Nanobody variants against an AbiEii/AbiGii family toxin

The target is a nucleotidyl transferase of the AbiEii/AbiGii toxin family. Its site is formed mostly by loops and helices and mixes hydrophobic with charged side chains. All structures and binding effects described here are computed, not measured.

Target sequence: MTVRGQLLLMLQTVAEALGEDFRERLVFVGGCTTALFITDEVTLEDVRATDDVDLIVDLAGYGEWAQLREELRQRGFAESPEDNVICRMRLRDLKVDFMPDDAGILGFTSHWYAAGIETAVTHELTDTLRIKKLSPELFVATKLEAYLGRGAGDLFMSRDMEDILLIVDGRPEIVDEILAAEAEVHRFIAEQFTVLLQNGDFEYFLEGNVRGPAGRTDIVRDRFVAISRGAG

Starting nanobody (VHH): EVQLVESGGGLVKPGGSLRLSCAASGFTSSDDISAWFRQAPGKEREFVSKIRDGGRLNYADSVKGRFTISRDNAKNSLYLQMNSLRAEDTAVYYCARLIEIGGIDVIIWGQGTLVTVSS

The two are predicted to dock like this:
Amino acid sequence: MTVRGQLLLMLQTVAEALGEDFRERLVFVGGCTTALFITDEVTLEDVRATDDVDLIVDLAGYGEWAQLREELRQRGFAESPEDNVICRMRLRDLKVDFMPDDAGILGFTSHWYAAGIETAVTHELTDTLRIKKLSPELFVATKLEAYLGRGAGDLFMSRDMEDILLIVDGRPEIVDEILAAEAEVHRFIAEQFTVLLQNGDFEYFLEGNVRGPAGRTDIVRDRFVAISRGAG
Amino acid sequence: EVQLVESGGGLVKPGGSLRLSCAASGFTSSDDISAWFRQAPGKEREFVSKIRDGGRLNYADSVKGRFTISRDNAKNSLYLQMNSLRAEDTAVYYCARLIEIGGIDVIIWGQGTLVTVSS
Repeated sequence: MTVRGQLLLMLQTVAEALGEDFRERLVFVGGCTTALFITDEVTLEDVRATDDVDLIVDLAGYGEWAQLREELRQRGFAESPEDNVICRMRLRDLKVDFMPDDAGILGFTSHWYAAGIETAVTHELTDTLRIKKLSPELFVATKLEAYLGRGAGDLFMSRDMEDILLIVDGRPEIVDEILAAEAEVHRFIAEQFTVLLQNGDFEYFLEGNVRGPAGRTDIVRDRFVAISRGAG
Repeated sequence: EVQLVESGGGLVKPGGSLRLSCAASGFTSSDDISAWFRQAPGKEREFVSKIRDGGRLNYADSVKGRFTISRDNAKNSLYLQMNSLRAEDTAVYYCARLIEIGGIDVIIWGQGTLVTVSS
């Protein structure tokens, strides 16, 4: 089974366990969803493996958090004392992180989670199974925020930057989607891509990670440039 | 606590070969990214090669075709086979590994091993 096939089975397993009610309330995020954004079939072979499934939950404080955790336990999700992440549960062997959109619960916040929930889109995993995921532009914005906060700023040692590159390479639609996004989202991504393009290592990062025929790196670079300039 | 120890550096003539090793100790962990970097005197540290989950490999253009990265999960070790060495390959070579501590990704660096390419 391919890495993509494994990721799709992980998403399906979690989505089935959640049930219809929760699927409407939760937004799938993070690296496990990267493959869902890729429209170029060759690029789908480059998706990375993960054993984490991440979801955002729109909650109004600790009371709803405790109730959510109990409802999830009834659906087969369990907490493990061996996990050192407060929002993590297990579904069999899968690590599933339920991230409240509330800094008071997590002890931190993502600037983009509220916008991500508001702009979430439906994705059909199967003919009968639908989930919500981030919009493409919010996926990029959340990955940039994570890169800045936890990747040590090193392009070559960042899972988040690899995911950003994969979507820019494997989804040509992403350029127009970012340019059409809300001004705050668009501006943030453009500013960060400008910083990347000025980084002396960025060209080496592209050349080392982009696959394809001669000229593919130039195509991908032009997409980063188009996004950074805001197309005017 | 994970520690990385490089070995295999030394003096070699241009056109020669060396094999660098990087042993991890402390505890066994699943790698997402393992990599080699190098730093020549008076220069910034630069990327050489990396290997990721699924075995996907990346190389800097300056070493592509001459260097080969590999790993042995049973020995918890990372290797860099360096062939057709040139004077510009002279540097301290560092291994690096991305690990998760407390839900946070952290890059662990080794102390380095010196490679000198000189006639």

Numbering runs sequentially along each chain and follows no antibody scheme. In the starting model, binder Ile33, Phe37, Phe47, Ala96 and Ile107 gather around target Phe156 and Met157, while salt bridges reach target Arg159 and Glu162. Each step edits the reference, the best design so far, and is judged against it. Edits always refer to the binder.

Step 1 is Ala35→Tyr in CDR1, and it underperforms in silico. The alanine only grazes target Met157, and the tyrosine variant cannot be placed reliably on the target. The ring may be too large for the space, though no dependable contacts confirm this. Ala35 stays.

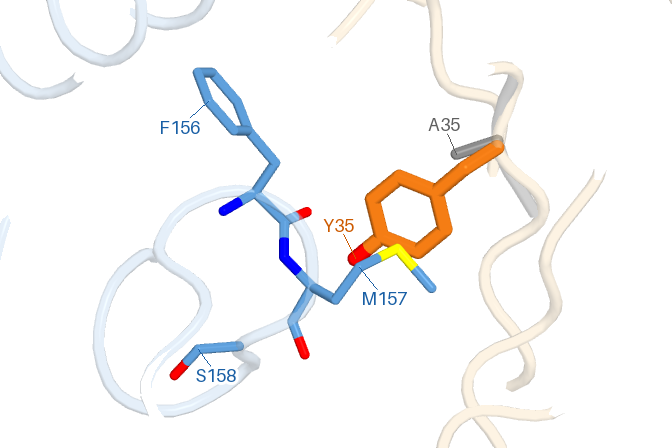
Ala35→Tyr laid onto the earlier pose, with the old side chain gray, the new one orange, and target Phe156, Met157 and Ser158 blue. Each close-up shows one of several predicted models, with close polar atoms joined by dashes; only those that persist from model to model count as bonds in the text.

Step 2, Asn58→Phe in CDR2, is predicted to strengthen binding. The asparagine rests on target Gly208 and hydrogen-bonds to its backbone. Phenylalanine gives up that bond but lies across both Gly208 and Asn209 of the target. Glycine leaves the backbone accessible to a flat ring, so the broader packing plausibly outweighs the lost bond. Phe58 enters the reference.

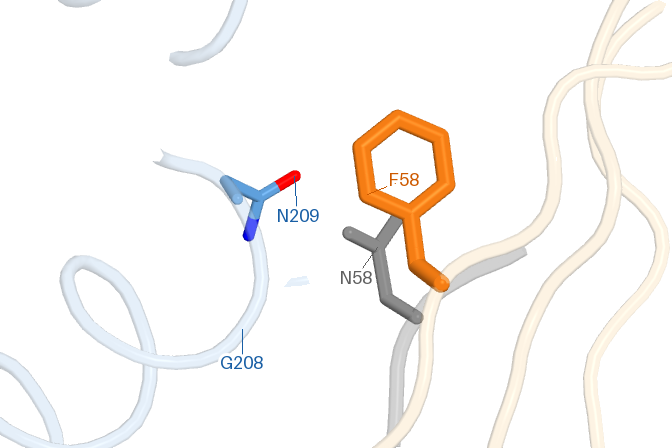
Asn58→Phe beside target Gly208 and Asn209.

In step 3, Asp32→Val in CDR1 is predicted to be neutral. A salt bridge to target Arg159 gives way to packing against the same arginine. Either the bridge contributes little or the packing makes up for it. The reference keeps Asp32.

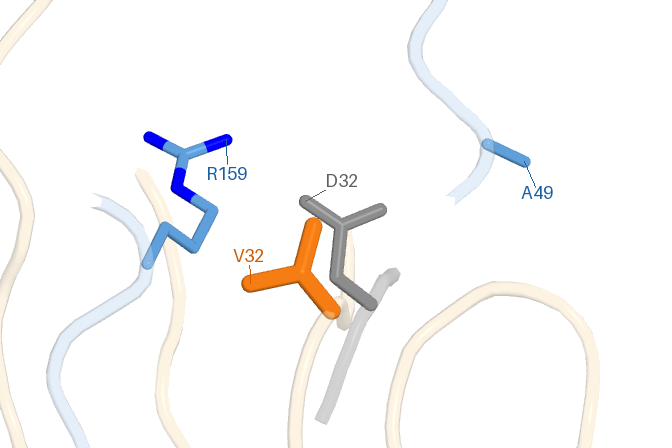
Asp32→Val with target Ala49 and Arg159.

Step 4 applies Arg52→Tyr/Arg56→Gln in CDR2, and the variant is far inferior by the score. In the reference, binder Arg52 forms a salt bridge with target Glu162, while binder Arg56 forms one with target Asp46 and hydrogen-bonds to the backbone of target Asn209. The variant yields no trustworthy pose. Removing both charges may matter, as may fitting in a rigid ring, but the edits cannot be separated. Neither is kept.

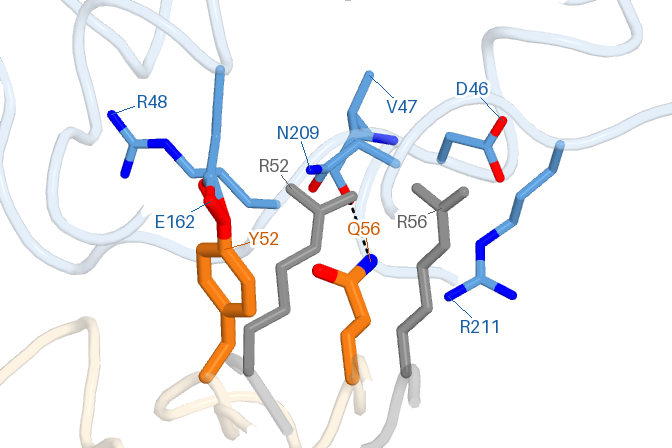
Arg52→Tyr/Arg56→Gln near target Asp46, Arg48, Glu162, Asn209 and Arg211.

Step 5, Gly102→Asp in CDR3, outperforms the reference in silico. The glycine has no lasting contact with the target, whereas aspartate leans against target Asn84 and hydrogen-bonds to it. A carboxylate is a good acceptor for an asparagine amide, which may give the loop an extra anchor. Asp102 is carried forward.

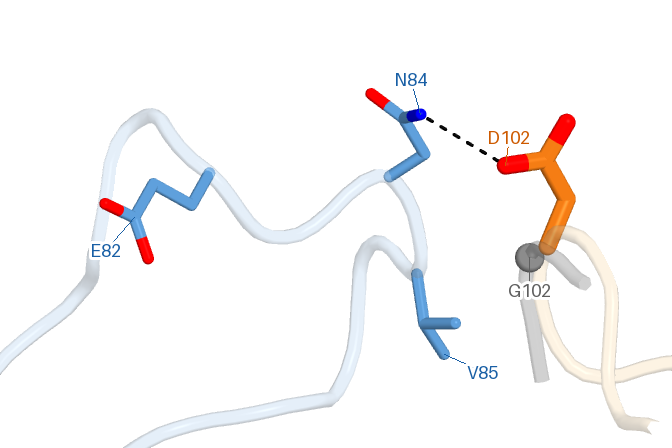
Gly102→Asp with target Glu82, Asn84 and Val85.

At the same position, step 6 makes Asp102→Thr and is predicted to weaken binding. Threonine still touches target Asn84, but the hydrogen bond is gone. This suggests that aspartate's polar chemistry counts for more than contact alone, and Asp102 remains.

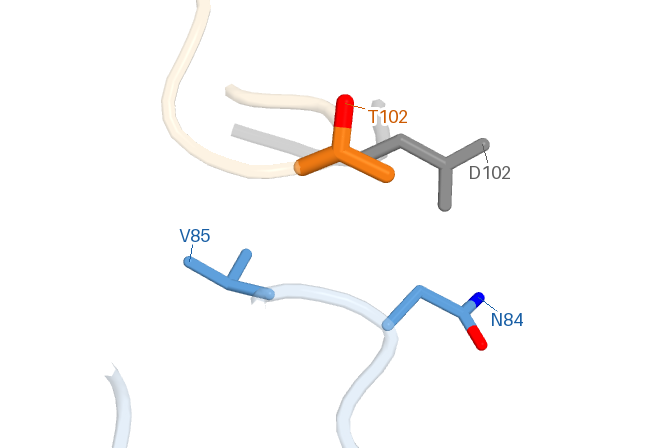
Asp102→Thr next to target Asn84 and Val85.

Step 7 is Arg56→Tyr in CDR2, which is predicted to be deleterious. Tyrosine preserves the packing against target Asp46 and Arg211, removes a positive charge near the latter, and hydrogen-bonds to the backbone of target Glu45. Binder Lys50 also gains a hydrogen bond to target Asn209. However, the arginine's salt bridge to Asp46 and its bond to the Asn209 backbone are lost. The ring may fit poorly, but this mixed exchange does not establish a cause. Arg56 is retained.

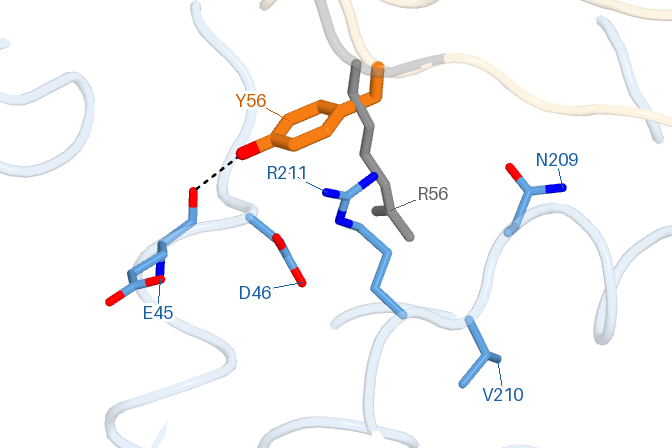
Arg56→Tyr among target Glu45, Asp46, Asn209 and Arg211.

Step 8, Ile33→Leu/Arg52→Asn in CDR1 and CDR2, is predicted to boost binding. Leucine sits against target Met157, as isoleucine does. Binder Arg52 reaches target Arg48, Glu162 and the backbone of Asp46, whereas the shorter asparagine simply hydrogen-bonds to Glu162.

Contacts also rearrange farther away. Target Arg159 trades its salt bridges with binder Asp32 and Asp105 for one with binder Asp53, and binder Lys50 loses its bridge to target Glu162. In CDR3, Ile104 and Asp105 settle against target Arg150 and Gly151, respectively. This step alone cannot assign the gain to either edit, and both join the reference.

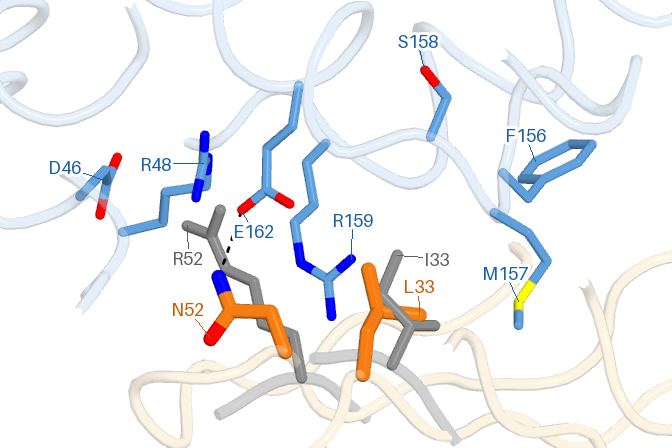
Ile33→Leu/Arg52→Asn with target Asp46, Arg48, Met157, Arg159 and Glu162.

In step 9, Asn52→Arg underperforms by a wide margin in silico. Arginine again contacts target Arg48, Glu162 and the Asp46 backbone, but the asparagine's hydrogen bond to Glu162 disappears. The salt bridges of binder Lys50 and Asp105 return, while the CDR3 packing against target Arg150 and Gly151 is lost. Because Leu33 is unchanged, this isolates a preference for asparagine at binder position 52. A compact, neutral residue may let CDR3 seat better, and the restored bridges evidently do not compensate. Asn52 stays.

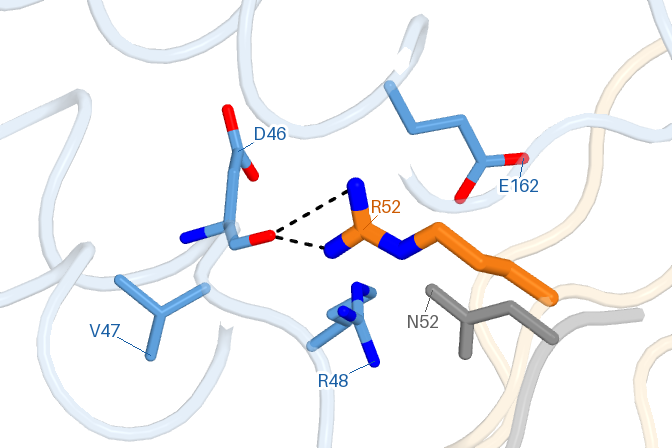
Asn52→Arg near target Asp46, Val47, Arg48 and Glu162.

Step 10, Arg56→Asn, leaves predicted binding about the same. Asparagine gives up the salt bridge to target Asp46 and the bond to target Asn209, but hydrogen-bonds to the Asp46 backbone and still touches target Arg211. Binder Asp32 and Lys50 regain their salt bridges, and the backbone of binder Leu57 bonds to Arg211. These gains may offset the losses. The reference is unchanged.

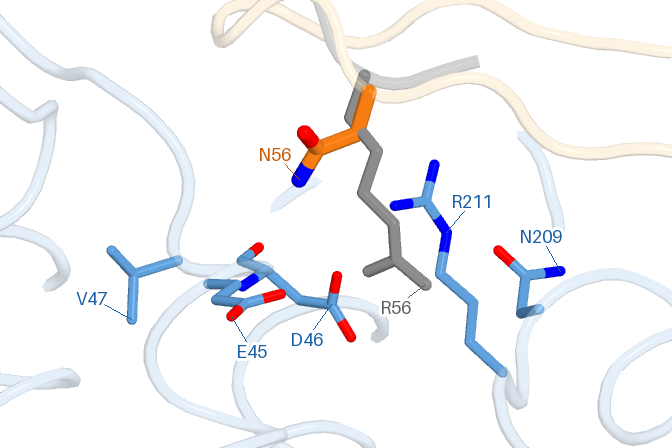
Arg56→Asn with target Asp46, Asn209 and Arg211.

Step 11 makes Arg56→Ile, which is level with the reference by the score. Isoleucine lies against target Asp46 and Arg211 without the arginine's polar bonds. The backbone of binder Leu57 again bonds to Arg211, and binder Lys50 and Asp105 recover their salt bridges. A positive charge at position 56 thus looks dispensable in this background, although Arg56 remains in the reference.

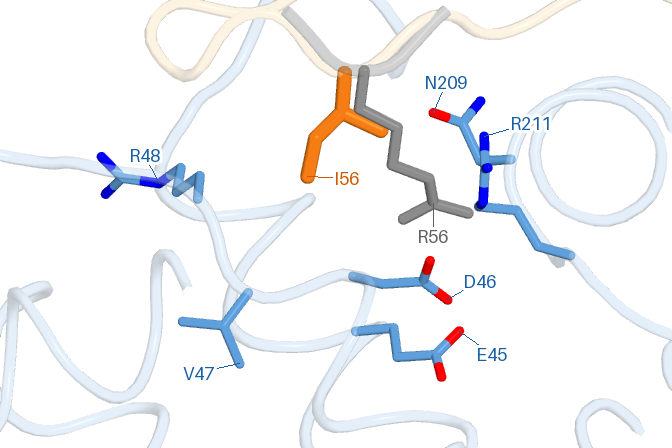
Arg56→Ile beside target Asp46, Arg48, Asn209 and Arg211.

Step 12, Gly54→Leu/Glu100→Asp in CDR2 and CDR3, is predicted to diminish binding sharply. The glycine only brushes target Ala49, whereas leucine presses against target Asp46 and Arg48. The shorter acid at position 100 loses the salt bridge to target Arg88 yet stays near the like charge of target Asp52. The pose shifts, and despite some new contacts, the hydrogen bonds from binder Asn52 to target Glu162 and from binder Asp105 to target Arg150 break. Added bulk, reduced reach or both could be responsible. Both edits are dropped.

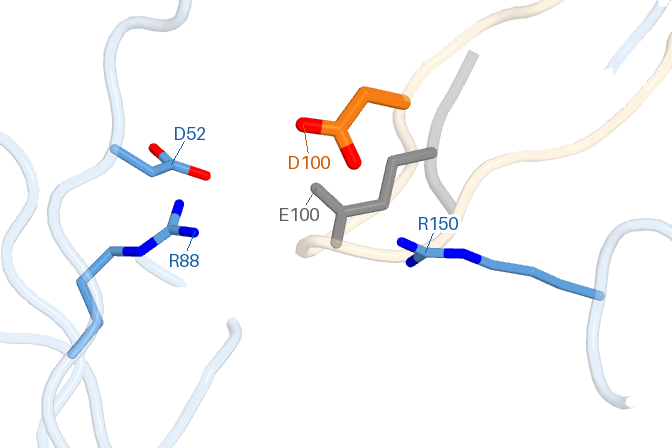
Glu100→Asp with target Asp52, Arg88 and Arg150.

In step 13, Asp102→Thr/Asp105→Trp in CDR3 is predicted to be strongly deleterious. Threonine rests on target Asn84, which Asp102 only skims in the current reference. Tryptophan lies against target Arg159, giving up the backbone-to-backbone hydrogen bond with target Arg150 and the contact with Gly151. Binder Ile104 and Ile107 also lose their packing against target Arg150 and Ala152. The large ring may pry CDR3 off this stretch, but Thr102 is already unfavorable alone in step 6, so the blame may be shared. The reference stands.

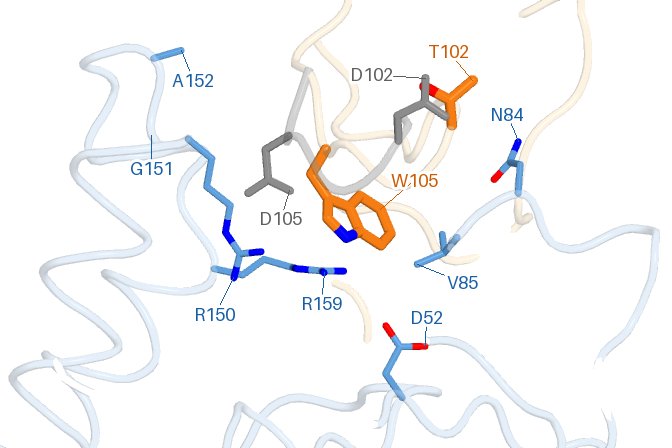
Asp102→Thr/Asp105→Trp among target Asn84, Arg150, Gly151, Ala152 and Arg159.

Step 14 is Asn52→Lys/Gly103→Glu in CDR2 and CDR3, and it is greatly inferior by the score. In the reference, the asparagine bonds to target Glu162, and the glycine lightly touches target Val85 and Arg150. The variant's placement is too uncertain to read contacts from. A long cation at position 52 echoes step 9, but the glutamate could also crowd or stiffen CDR3. Neither edit is adopted.

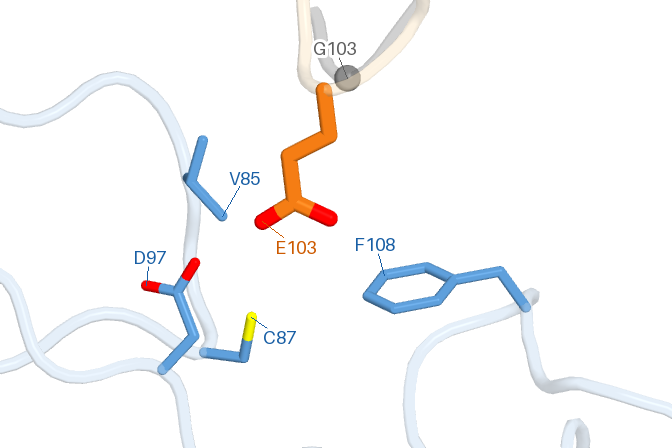
Gly103→Glu with target Val85, Cys87, Asp97 and Phe108.

The best design overall is the reference from step 8, which carries Ile33→Leu/Arg52→Asn/Asn58→Phe/Gly102→Asp. It far outperforms the start in silico, and its interface is predicted with confidence.

Final sequence: EVQLVESGGGLVKPGGSLRLSCAASGFTSSDDLSAWFRQAPGKEREFVSKINDGGRLFYADSVKGRFTISRDNAKNSLYLQMNSLRAEDTAVYYCARLIEIDGIDVIIWGQGTLVTVSS

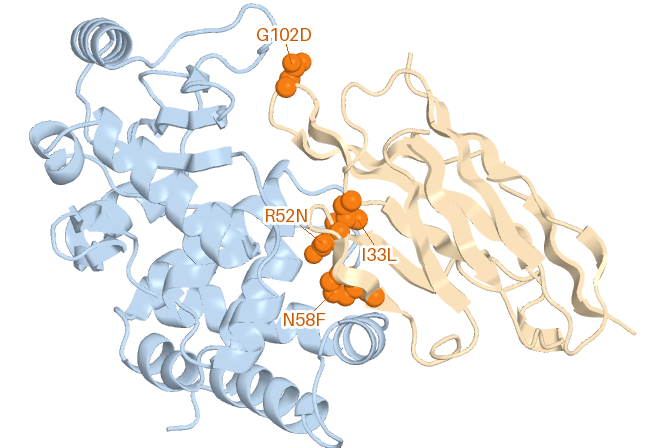
The whole final complex, with the target pale blue, the binder pale orange, and side chains that differ from the start as orange spheres.

For this target, the predictions favor a hydrophobic cradle around Phe156 and Met157, supplied by binder Leu33, Ala35, Phe37, Phe47, Leu98 and Ile107. In CDR2 they favor a compact, neutral hydrogen-bonding residue at 52, facing target Glu162, and an aromatic ring at 58, against target Asn209. In CDR3 they favor aspartate at 102, near target Asn84, although that contact varies between models. The best model also holds binder Ile104 and Asp105 against target Arg150 and Gly151, and pairs binder Asp53 and Glu100 with target Arg159 and Arg88, respectively.

Binder position 32 tolerates valine, and 56 tolerates asparagine or isoleucine, so a modelled salt bridge is not necessarily essential. The predictions argue against tyrosine at 35 or 56, arginine at 52 and threonine at 102. They also disfavor Tyr52/Gln56, Leu54/Asp100, Thr102/Trp105 and Lys52/Glu103 in the binder, each judged as a pair.